The target is the Thoeris protein ThsB, a TIR-like domain-containing protein from Gammaproteobacteria.

Target sequence: MKRIFISHNHRDSKTINLIKSIYCNPNHNLNFANKSLAAPIFNDHQHINRRPPTDSASKPVKQEISRLLNESDKLLVLIGPDTHSSLWVQWEINAFTSKHSSSNILMMRIPDNQTAGAPANARHLSIHNWDLKLLTQWVK

Starting minibinder sequence: DEEIEITVRLSDENGEILFLETVRITISQFERAVRIVDNVDDEEEAEEALENMPVDDSFMTIMLALISGLSSALALRLLERLQQRQ

Modelled complex:
């Protein structure tokens, strides 16, 4: 069984708010809301984390993401306009390659973007435009 | 039909983690989620794909991850449709 970690940052607040409302809906019939990731991962200061990975307050978030990355076989990075400067995405790539080959990383641009660049620490890796046939073959 | 295990980390523009979830999903279910997203402009095709699959936590997690890759208008349309099936 392949284990895939998907890393994505989203910048559109309207879409994010709708995702949150669906995910946190207490009247949802699906088991989804009861096992909800809508519960935030609190940082060392007992707040929702908005700190970079270099900030000591981010330690609980880094520990959980590190555990999940270590258990994964493959890393999918969804590349949007701001992904190249995301310290969290860069940190995740470094954490993954500390235990796994970079050949198990797929970087794929989101559908609305054909020009976004790679994160600074992954410029040697190929970026693919949105291609769902490639994605479905790669997860196999 | 082989299973895969997917962990999704979705965060907003400020770095706030919106969800971090691990789910198991079959390759057929993953391909269906992918087809819905890939055909978002074709409402008949997207509706047909949704009609033949139960909407559960694993499927919703993958849909939310893939939908985050769409433009805001398309993402909102798909999210509203998924919300109505609940």
């Amino acid at each position: 069984m392949k284990r895939i970690f998907i890393s994505h940052n989203h910048r559109d607040s309207k879409t994010i708010n709708l995702i949150k409302s669906i995910y946190c809906n207490p009247n949802h019939n699906l088991n989804f809301a009861n096992k909800s990731l809508a519960a935030p991962i609190f940082n060392d200061h007992q707040h929702i984390n908005r700190r970079p990975p270099t900030d000591s307050a981010s330690k609980p978030v880094k520990q959980e993401i590190s555990r999940l990355l270590n258990e994964s076989d493959k890393l999918l990075v969804l590349i949007g306009p701001d992904t190249h400067s995301s310290l969290w995405v860069q940190w995740e790539i470094n954490a993954f390659t500390s235990k796994h080959s970079s050949s198990n990383i797929l970087m794929m641009r989101i559908p609305d973007n054909q020009t976004a660049g790679a994160p600074a620490n992954a410029r040697h890796l190929s970026i693919h435009n949105w291609d769902l046939k490639l994605l479905t073959q790669w997860v196999k | 039909d082989e299973e895969i295990e997917i962990t999704v980390r979705l965060s907003d523009e400020n770095g706030e983690i919106l969800f971090l979830e691990t789910v198991r999903i079959t390759i057929s279910q993953f391909e269906r989620a992918v087809r819905i997203v890939d055909n978002v402009d074709d409402e008949e095709e997207a509706e047909e794909a949704l009609e033949n699959m139960p909407v559960d936590d694993s499927f919703m997690t993958i849909m939310l991850a893939l939908i985050s890759g769409l433009s805001s208008a398309l993402a909102l349309r798909l999210l509203e449709r998924l919300q109505q099936r609940q």

All structures and binding outcomes here are computer predictions, and none has been measured.

## Design 1: Ile6Asp, Glu13Ile

With Ile6Asp and Glu13Ile, predicted binding deteriorates sharply relative to the starting binder, which remains the reference. Originally, Ile6 in the binder's first strand lies against target Ile6, while loop residue Glu13 makes a backbone hydrogen bond with target His10 and touches Arg11. The variant cannot be placed reliably on the target. A charge in a hydrophobic contact is a plausible cause, though either swap could contribute.

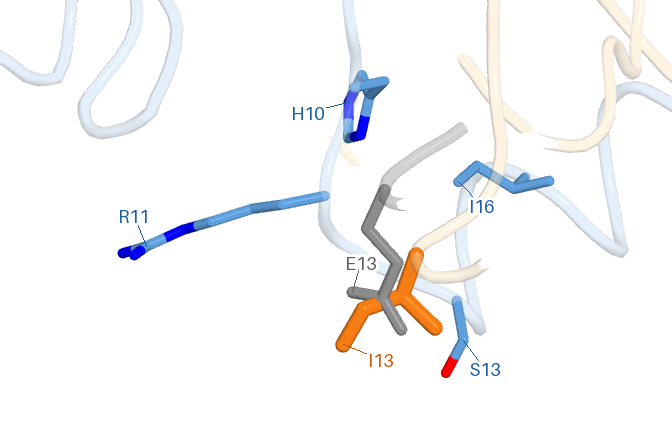
Glu13Ile near target His10, Arg11 and Ile16, with the variant overlaid on the earlier pose, the old side chain gray, the new one orange and target residues blue. These views use one predicted model apiece and draw its polar contacts as dashes; the text follows the consensus of the predictions, so the two can differ.

## Design 2: Ser11Thr, Leu18Ile, Met60Phe

The Ser11Thr, Leu18Ile, Met60Phe variant is predicted to bind better. Thr11 keeps the first strand's hydrogen bonds to target His8, Asn9 and His10 and adds another to the His8 backbone. In the second strand, Ile18 adds target Ile19 to its contacts with Ile16 and Lys20. In the third helix, Met60 only grazes target Leu30 and Phe32, whereas Phe60 rests against both and reaches Ile22.

Branched residues suit strands, and an aromatic ring suits that hydrophobic patch, so all three may help. They are carried forward together as the new reference.

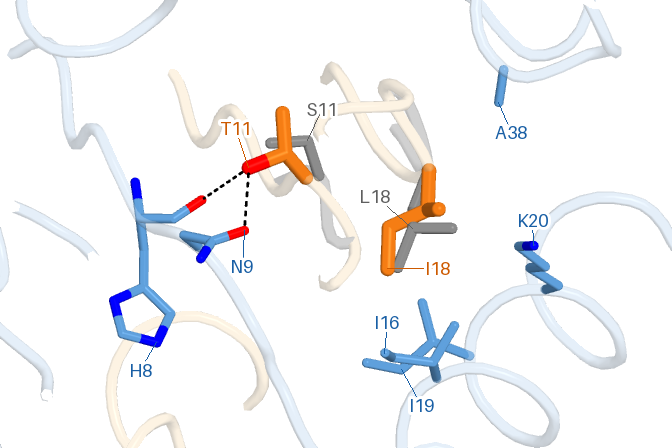
Leu18Ile and Ser11Thr with target His8, Asn9, Ile16, Ile19 and Lys20.

## Design 3: Glu5Asp, Glu21Asp

For Glu5Asp with Glu21Asp, the predicted affinity is severely compromised. Asp5 keeps the first strand's backbone pairing but loses the salt bridge to target Arg3. In the second strand, Glu21 hydrogen-bonds to target Tyr23 and the backbone of Ala33 and Asn34, while Asp21 holds no lasting contact. Both swaps conserve charge, which suggests that reach matters at one or both sites.

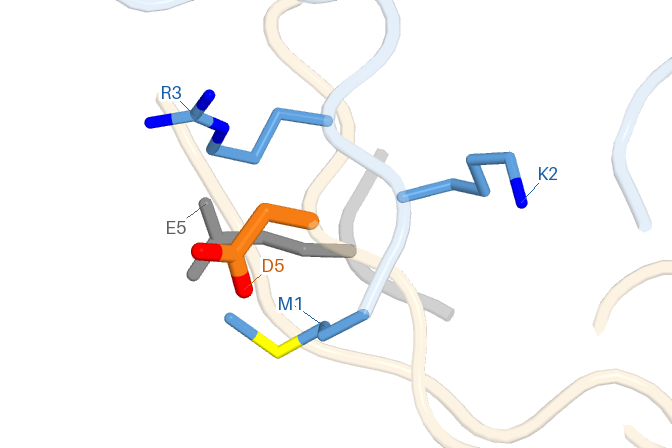
Glu5Asp beside target Met1, Lys2 and Arg3.

## Design 4: Ile18Met, Phe19Leu

Modelled against the target, Ile18Met with Phe19Leu gives a loss in affinity. In the second strand, Met18 touches the same target residues as Ile18. Phe19 spans target Ile19, Tyr23 and Phe32, but Leu19 retains only Tyr23. Binder Leu20 also loses its backbone hydrogen bonds to target Tyr23 and Asn34. The missing ring is the likelier cause, although it is not tested alone.

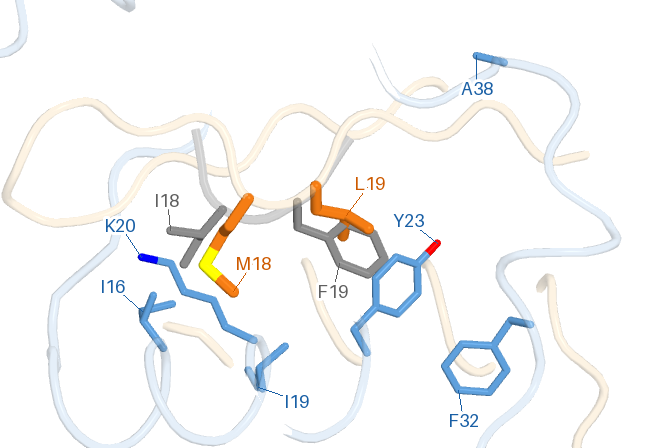
Ile18Met and Phe19Leu among target Ile16, Ile19, Lys20, Tyr23 and Phe32.

## Design 5: Glu13Ser, Asp38Asn

The Glu13Ser, Asp38Asn variant shows better predicted binding. Ser13 gives up the loop's backbone bond to target His10 and its contact with Ile16, and only brushes the area around Arg11 and Asp82. In the first helix, Asn38 touches target Leu132 just as Asp38 does, and binder Val37 now joins it.

These contacts do not clearly explain the gain. Removing negative charge near target Asp82 or hydrophobic Leu132 may help. Both swaps enter the reference.

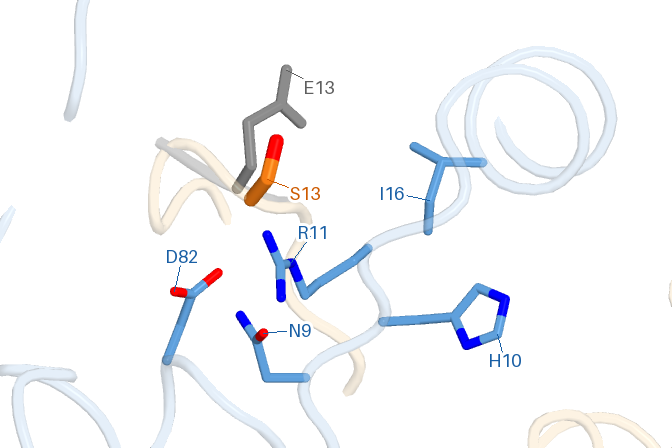
Glu13Ser near target Asn9, His10, Arg11, Ile16 and Asp82.

## Design 6: Thr11Ser, Phe19Leu, Leu76Ala

Against the reference, the Thr11Ser, Phe19Leu, Leu76Ala variant loses on predicted affinity. Ser11 lacks threonine's extra hydrogen bond to the target His8 backbone, and Leu19 no longer reaches target Phe32. In the fourth helix, Ala76 drops leucine's contact with target Lys14. Each swap trims a side chain and loses a contact, so the cost may be shared.

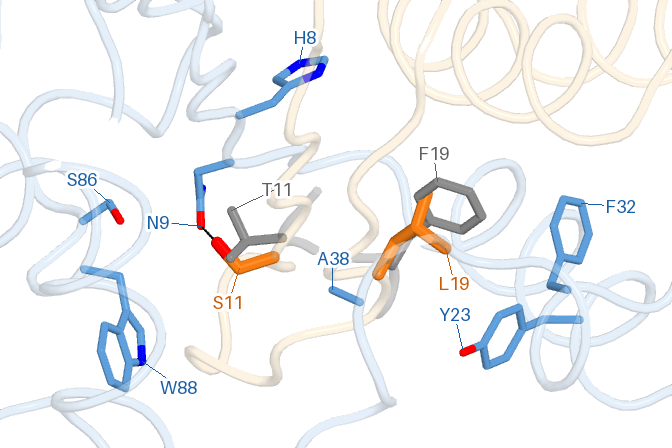
Thr11Ser and Phe19Leu with target His8, Asn9, Tyr23 and Phe32.

## Design 7: Ile4Tyr, Phe30Leu, Asp57Ala

With Ile4Tyr, Phe30Leu and Asp57Ala, computed binding deteriorates relative to the reference. Early in the first strand, Tyr4 keeps target Val139 and adds Lys2, Ile4 and Lys140. In the first helix, Leu30 keeps Val139 but loses target Leu135. In the third, Ala57 exchanges contacts with target Leu30 and Asn31, including a hydrogen bond, for one with Phe32. Tyrosine's wider reach apparently cannot offset the losses, if it helps at all.

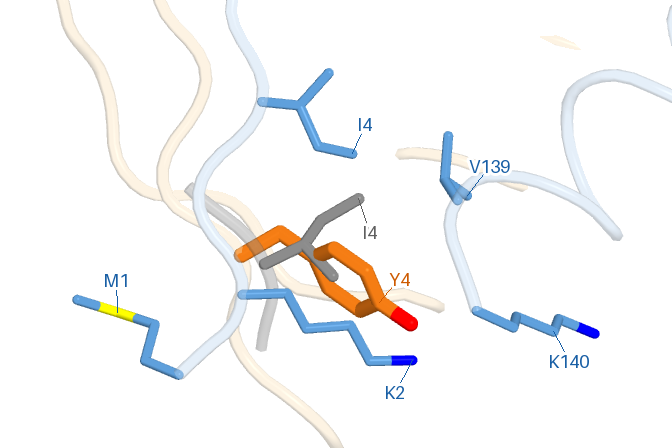
Ile4Tyr beside target Lys2, Ile4, Val139 and Lys140.

## Design 8: Phe19Leu, Ile27Asp, Asn38Asp

The Phe19Leu, Ile27Asp, Asn38Asp variant is predicted to be badly impaired in binding. Leu19 again misses target Phe32. In the first helix, Ile27 lies along target Lys140, but Asp27 forms no stable contact despite its complementary charge. Asp38 still touches target Leu132. The drop exceeds those of the earlier Leu19 variants, hinting that the added acids carry a cost of their own.

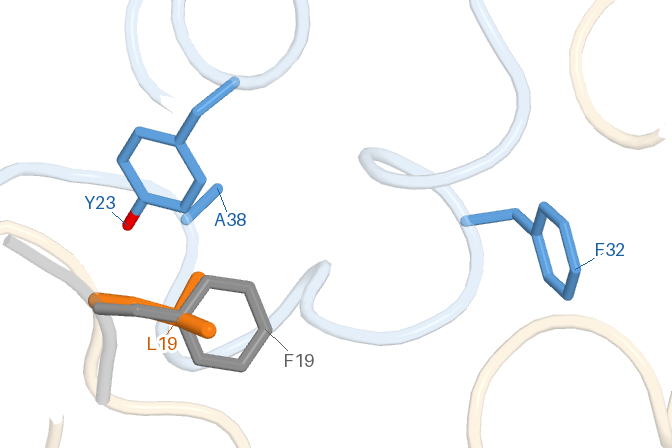
Phe19Leu near target Tyr23, Phe32 and Ala38.

## Design 9: Asp12Glu, Asn38Phe

For Asp12Glu with Asn38Phe, modelled affinity is heavily compromised. Loop residue Glu12 preserves the contact with target Ile16 and the salt bridge to Lys20. Phe38 leaves target Leu132 for Pro111 and Trp130. The binder shifts, and its Thr11 loses the hydrogen bond to target Asn9. The bulky ring may gain its new neighbours by displacing the binder, though the longer acid could also contribute.

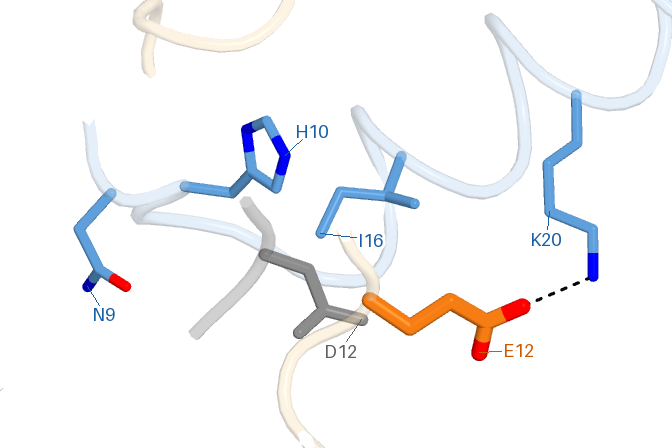
Asp12Glu with target Asn9, His10, Ile16 and Lys20.

## Design 10: Glu3Gln, Thr22Phe, Glu31Ala

The combination of Glu3Gln, Thr22Phe and Glu31Ala gives a large predicted loss in affinity. Binder position 3 stays at the fringe of the interface. In the second strand, Thr22 makes little contact, while Phe22 meets target Asn34 and Leu37. In the first helix, Ala31 loses the salt bridge to target Lys140 and most of the contact with Thr136. The lost charge pair or crowding by the new ring could be responsible.

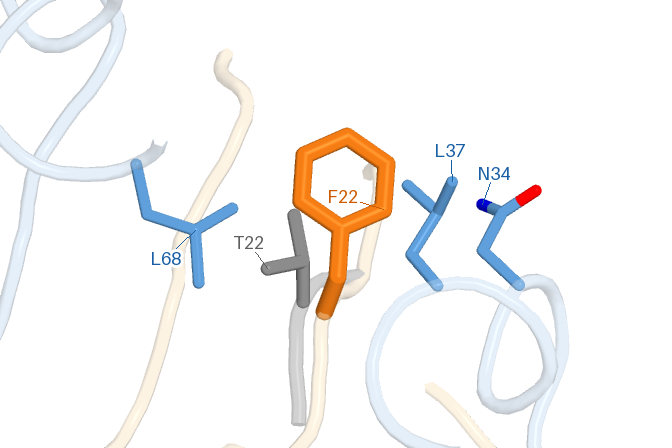
Thr22Phe near target Asn34, Leu37 and Leu68.

## Design 11: Glu5Val, Glu21Val

The Glu5Val, Glu21Val variant shows much poorer computed binding. Val5 retains backbone pairing but cannot form a salt bridge with target Arg3. Val21 loses the hydrogen bonds to target Tyr23, Ala33 and Asn34, and the pose moves. Together with Design 3, this suggests that at least one of these sites needs both glutamate's length and its polar end.

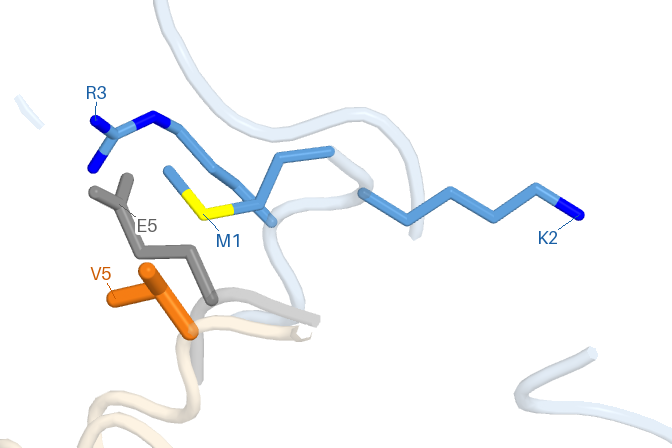
Glu5Val beside target Met1, Lys2 and Arg3.

## Design 12: Val8Ala, Leu76Met

Val8Ala with Leu76Met loses heavily to the reference on predicted affinity. Either residue at binder position 8 only skims target Ile6. Met76 gives up target Lys14 and sits loosely near Leu18. These small changes hardly explain so large a drop. Val8 may support the binder's first strand, since alanine favours strands less.

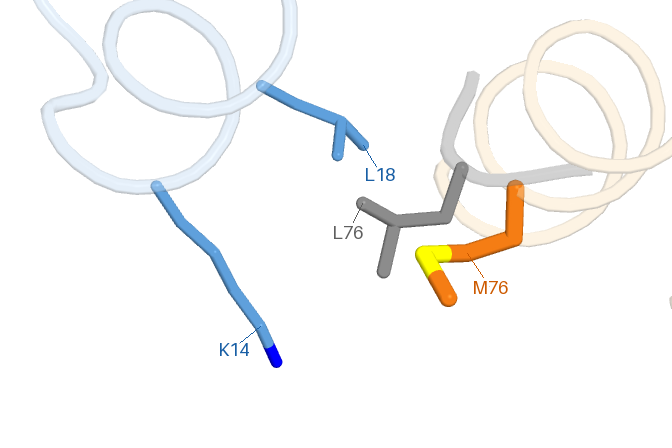
Leu76Met near target Lys14 and Leu18.

## Design 13: Ile6Tyr, Leu10Gln

With Ile6Tyr and Leu10Gln, both in the first strand, predicted binding deteriorates. Tyr6 contacts target Ile4 instead of Ile6. Gln10 touches target His10 but abandons His8 and Ile19. This side of the strand probably prefers aliphatic side chains against the target's isoleucines, in keeping with Design 1.

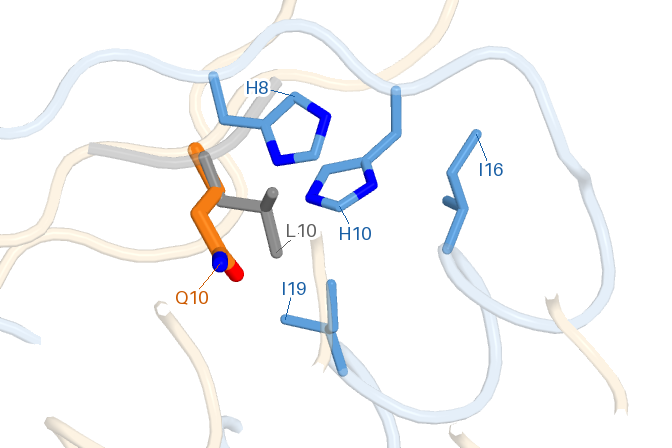
Leu10Gln among target His8, His10, Ile16 and Ile19.

## Design 14: Leu20Gln, Gln83Val

In the prediction, the Leu20Gln, Gln83Val variant binds far worse. In the second strand, Leu20 rests on target Ile65 and makes backbone hydrogen bonds to Tyr23 and Asn34. Gln20 loses these and touches target Leu68. In the fourth helix, Val83 trades target Ile22 for Leu30. A polar amide among hydrophobic residues is the more obvious suspect, but the swaps are not separated.

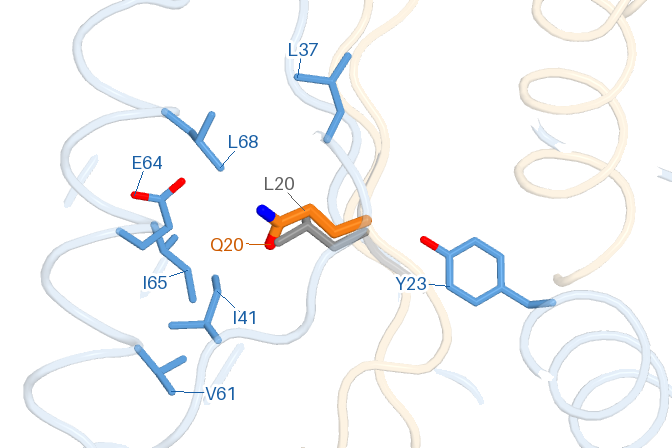
Leu20Gln near target Tyr23, Ile65 and Leu68.

## Design 15: Asn14Gln, Ile17Trp, Leu76Glu

For Asn14Gln, Ile17Trp and Leu76Glu, the expected affinity is severely compromised. In the loop between the strands, Gln14 loses a backbone hydrogen bond to target Arg50, and Trp17 loses isoleucine's contacts with target Val61 and Trp88. Tryptophan may be too large for that spot. Glu76 gains a salt bridge to target Lys14 and touches Leu18, which does not rescue the design.

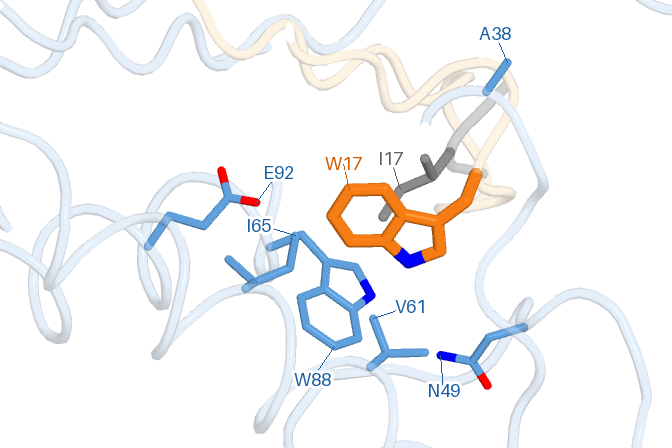
Ile17Trp with target Asn49, Val61, Ile65 and Trp88.

## Design 16: Thr7Ile, Arg9His, Ile18Asn

Thr7Ile, Arg9His and Ile18Asn together give essentially no change in predicted affinity, and the reference stands. Ile7 keeps its backbone pairing and adds target Leu68 to its contact with Phe5. His9 also stays paired, replaces arginine's salt bridge to target Glu92 with a hydrogen bond, and reaches Trp88. Asn18 leaves target Ile16 and Lys20 for Asn49 and a backbone-mediated bond to Tyr23. The pose shifts, and gains may be cancelling losses.

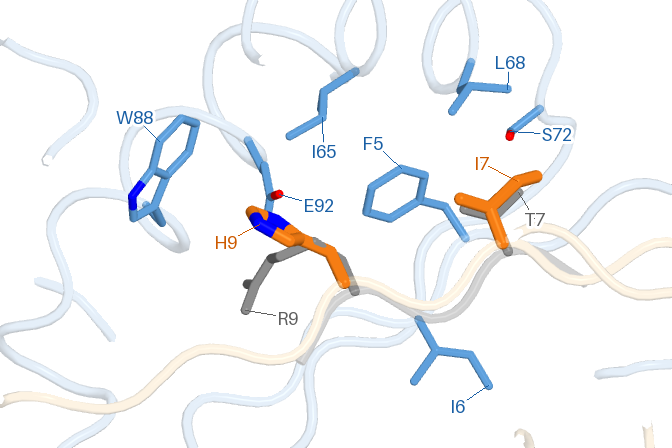
Arg9His and Thr7Ile with target Phe5, Ile65, Leu68, Trp88 and Glu92.

## Design 17: Ile67Leu, Arg85Tyr

The Ile67Leu, Arg85Tyr variant shows roughly unchanged predicted binding and is not adopted. In the third helix, Leu67 meets target His10 and Thr15 just as isoleucine does. Near the binder's end, both Arg85 and Tyr85 only brush the target loop around Asn29. A conservative swap and a peripheral one fit this outcome.

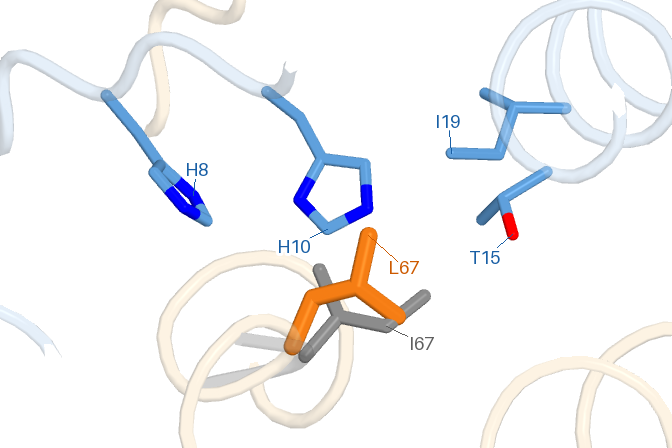
Ile67Leu near target His8, His10, Thr15 and Ile19.

## The resulting binder

Design 5 is the best overall, carrying Ser11Thr, Glu13Ser, Leu18Ile, Asp38Asn and Met60Phe. It is predicted to bind far better than the starting binder, with a confidently modelled interface.

Final sequence: DEEIEITVRLTDSNGEIIFLETVRITISQFERAVRIVNNVDDEEEAEEALENMPVDDSFFTIMLALISGLSSALALRLLERLQQRQ

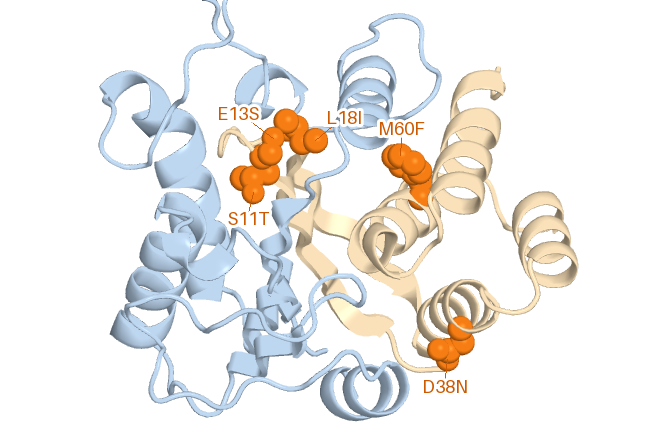
The whole final complex, with the target pale blue, the binder pale orange and side chains that differ from the start shown as orange spheres.

## What the target wants

The predictions favour a binder whose first strand, from Glu5 to Thr11, pairs with the target backbone from Lys2 to His10. Because swaps are always combined, individual side-chain preferences remain inferences. Along that strand, they point to aliphatic residues at 6 and 10, valine at 8, threonine at 11 and a polar partner for target Glu92 at 9. Glutamates at binder positions 5, 21 and 31 reach target Arg3, Tyr23 and Lys140, respectively.

Hydrophobic contact comes from binder Phe19 and Phe60 around target Phe32, Ile17 against Val61 and Trp88, Leu20 against Ile65, and Phe30 against Leu135 and Val139. Every variant replacing binder Leu76 is predicted to be worse, while modest, neutral side chains appear to suit 13 and 38. Positions 7, 9, 18, 67 and 85 allow some variation in the combinations tried.

The predictions argue against shortening the interface glutamates, removing the ring at binder position 19, placing polar or charged groups at 6, 10, 20 or 27, and adding large aromatics at 17, 22 or 38. New contacts alone are a poor guide, since several variants gain them and still lose predicted affinity.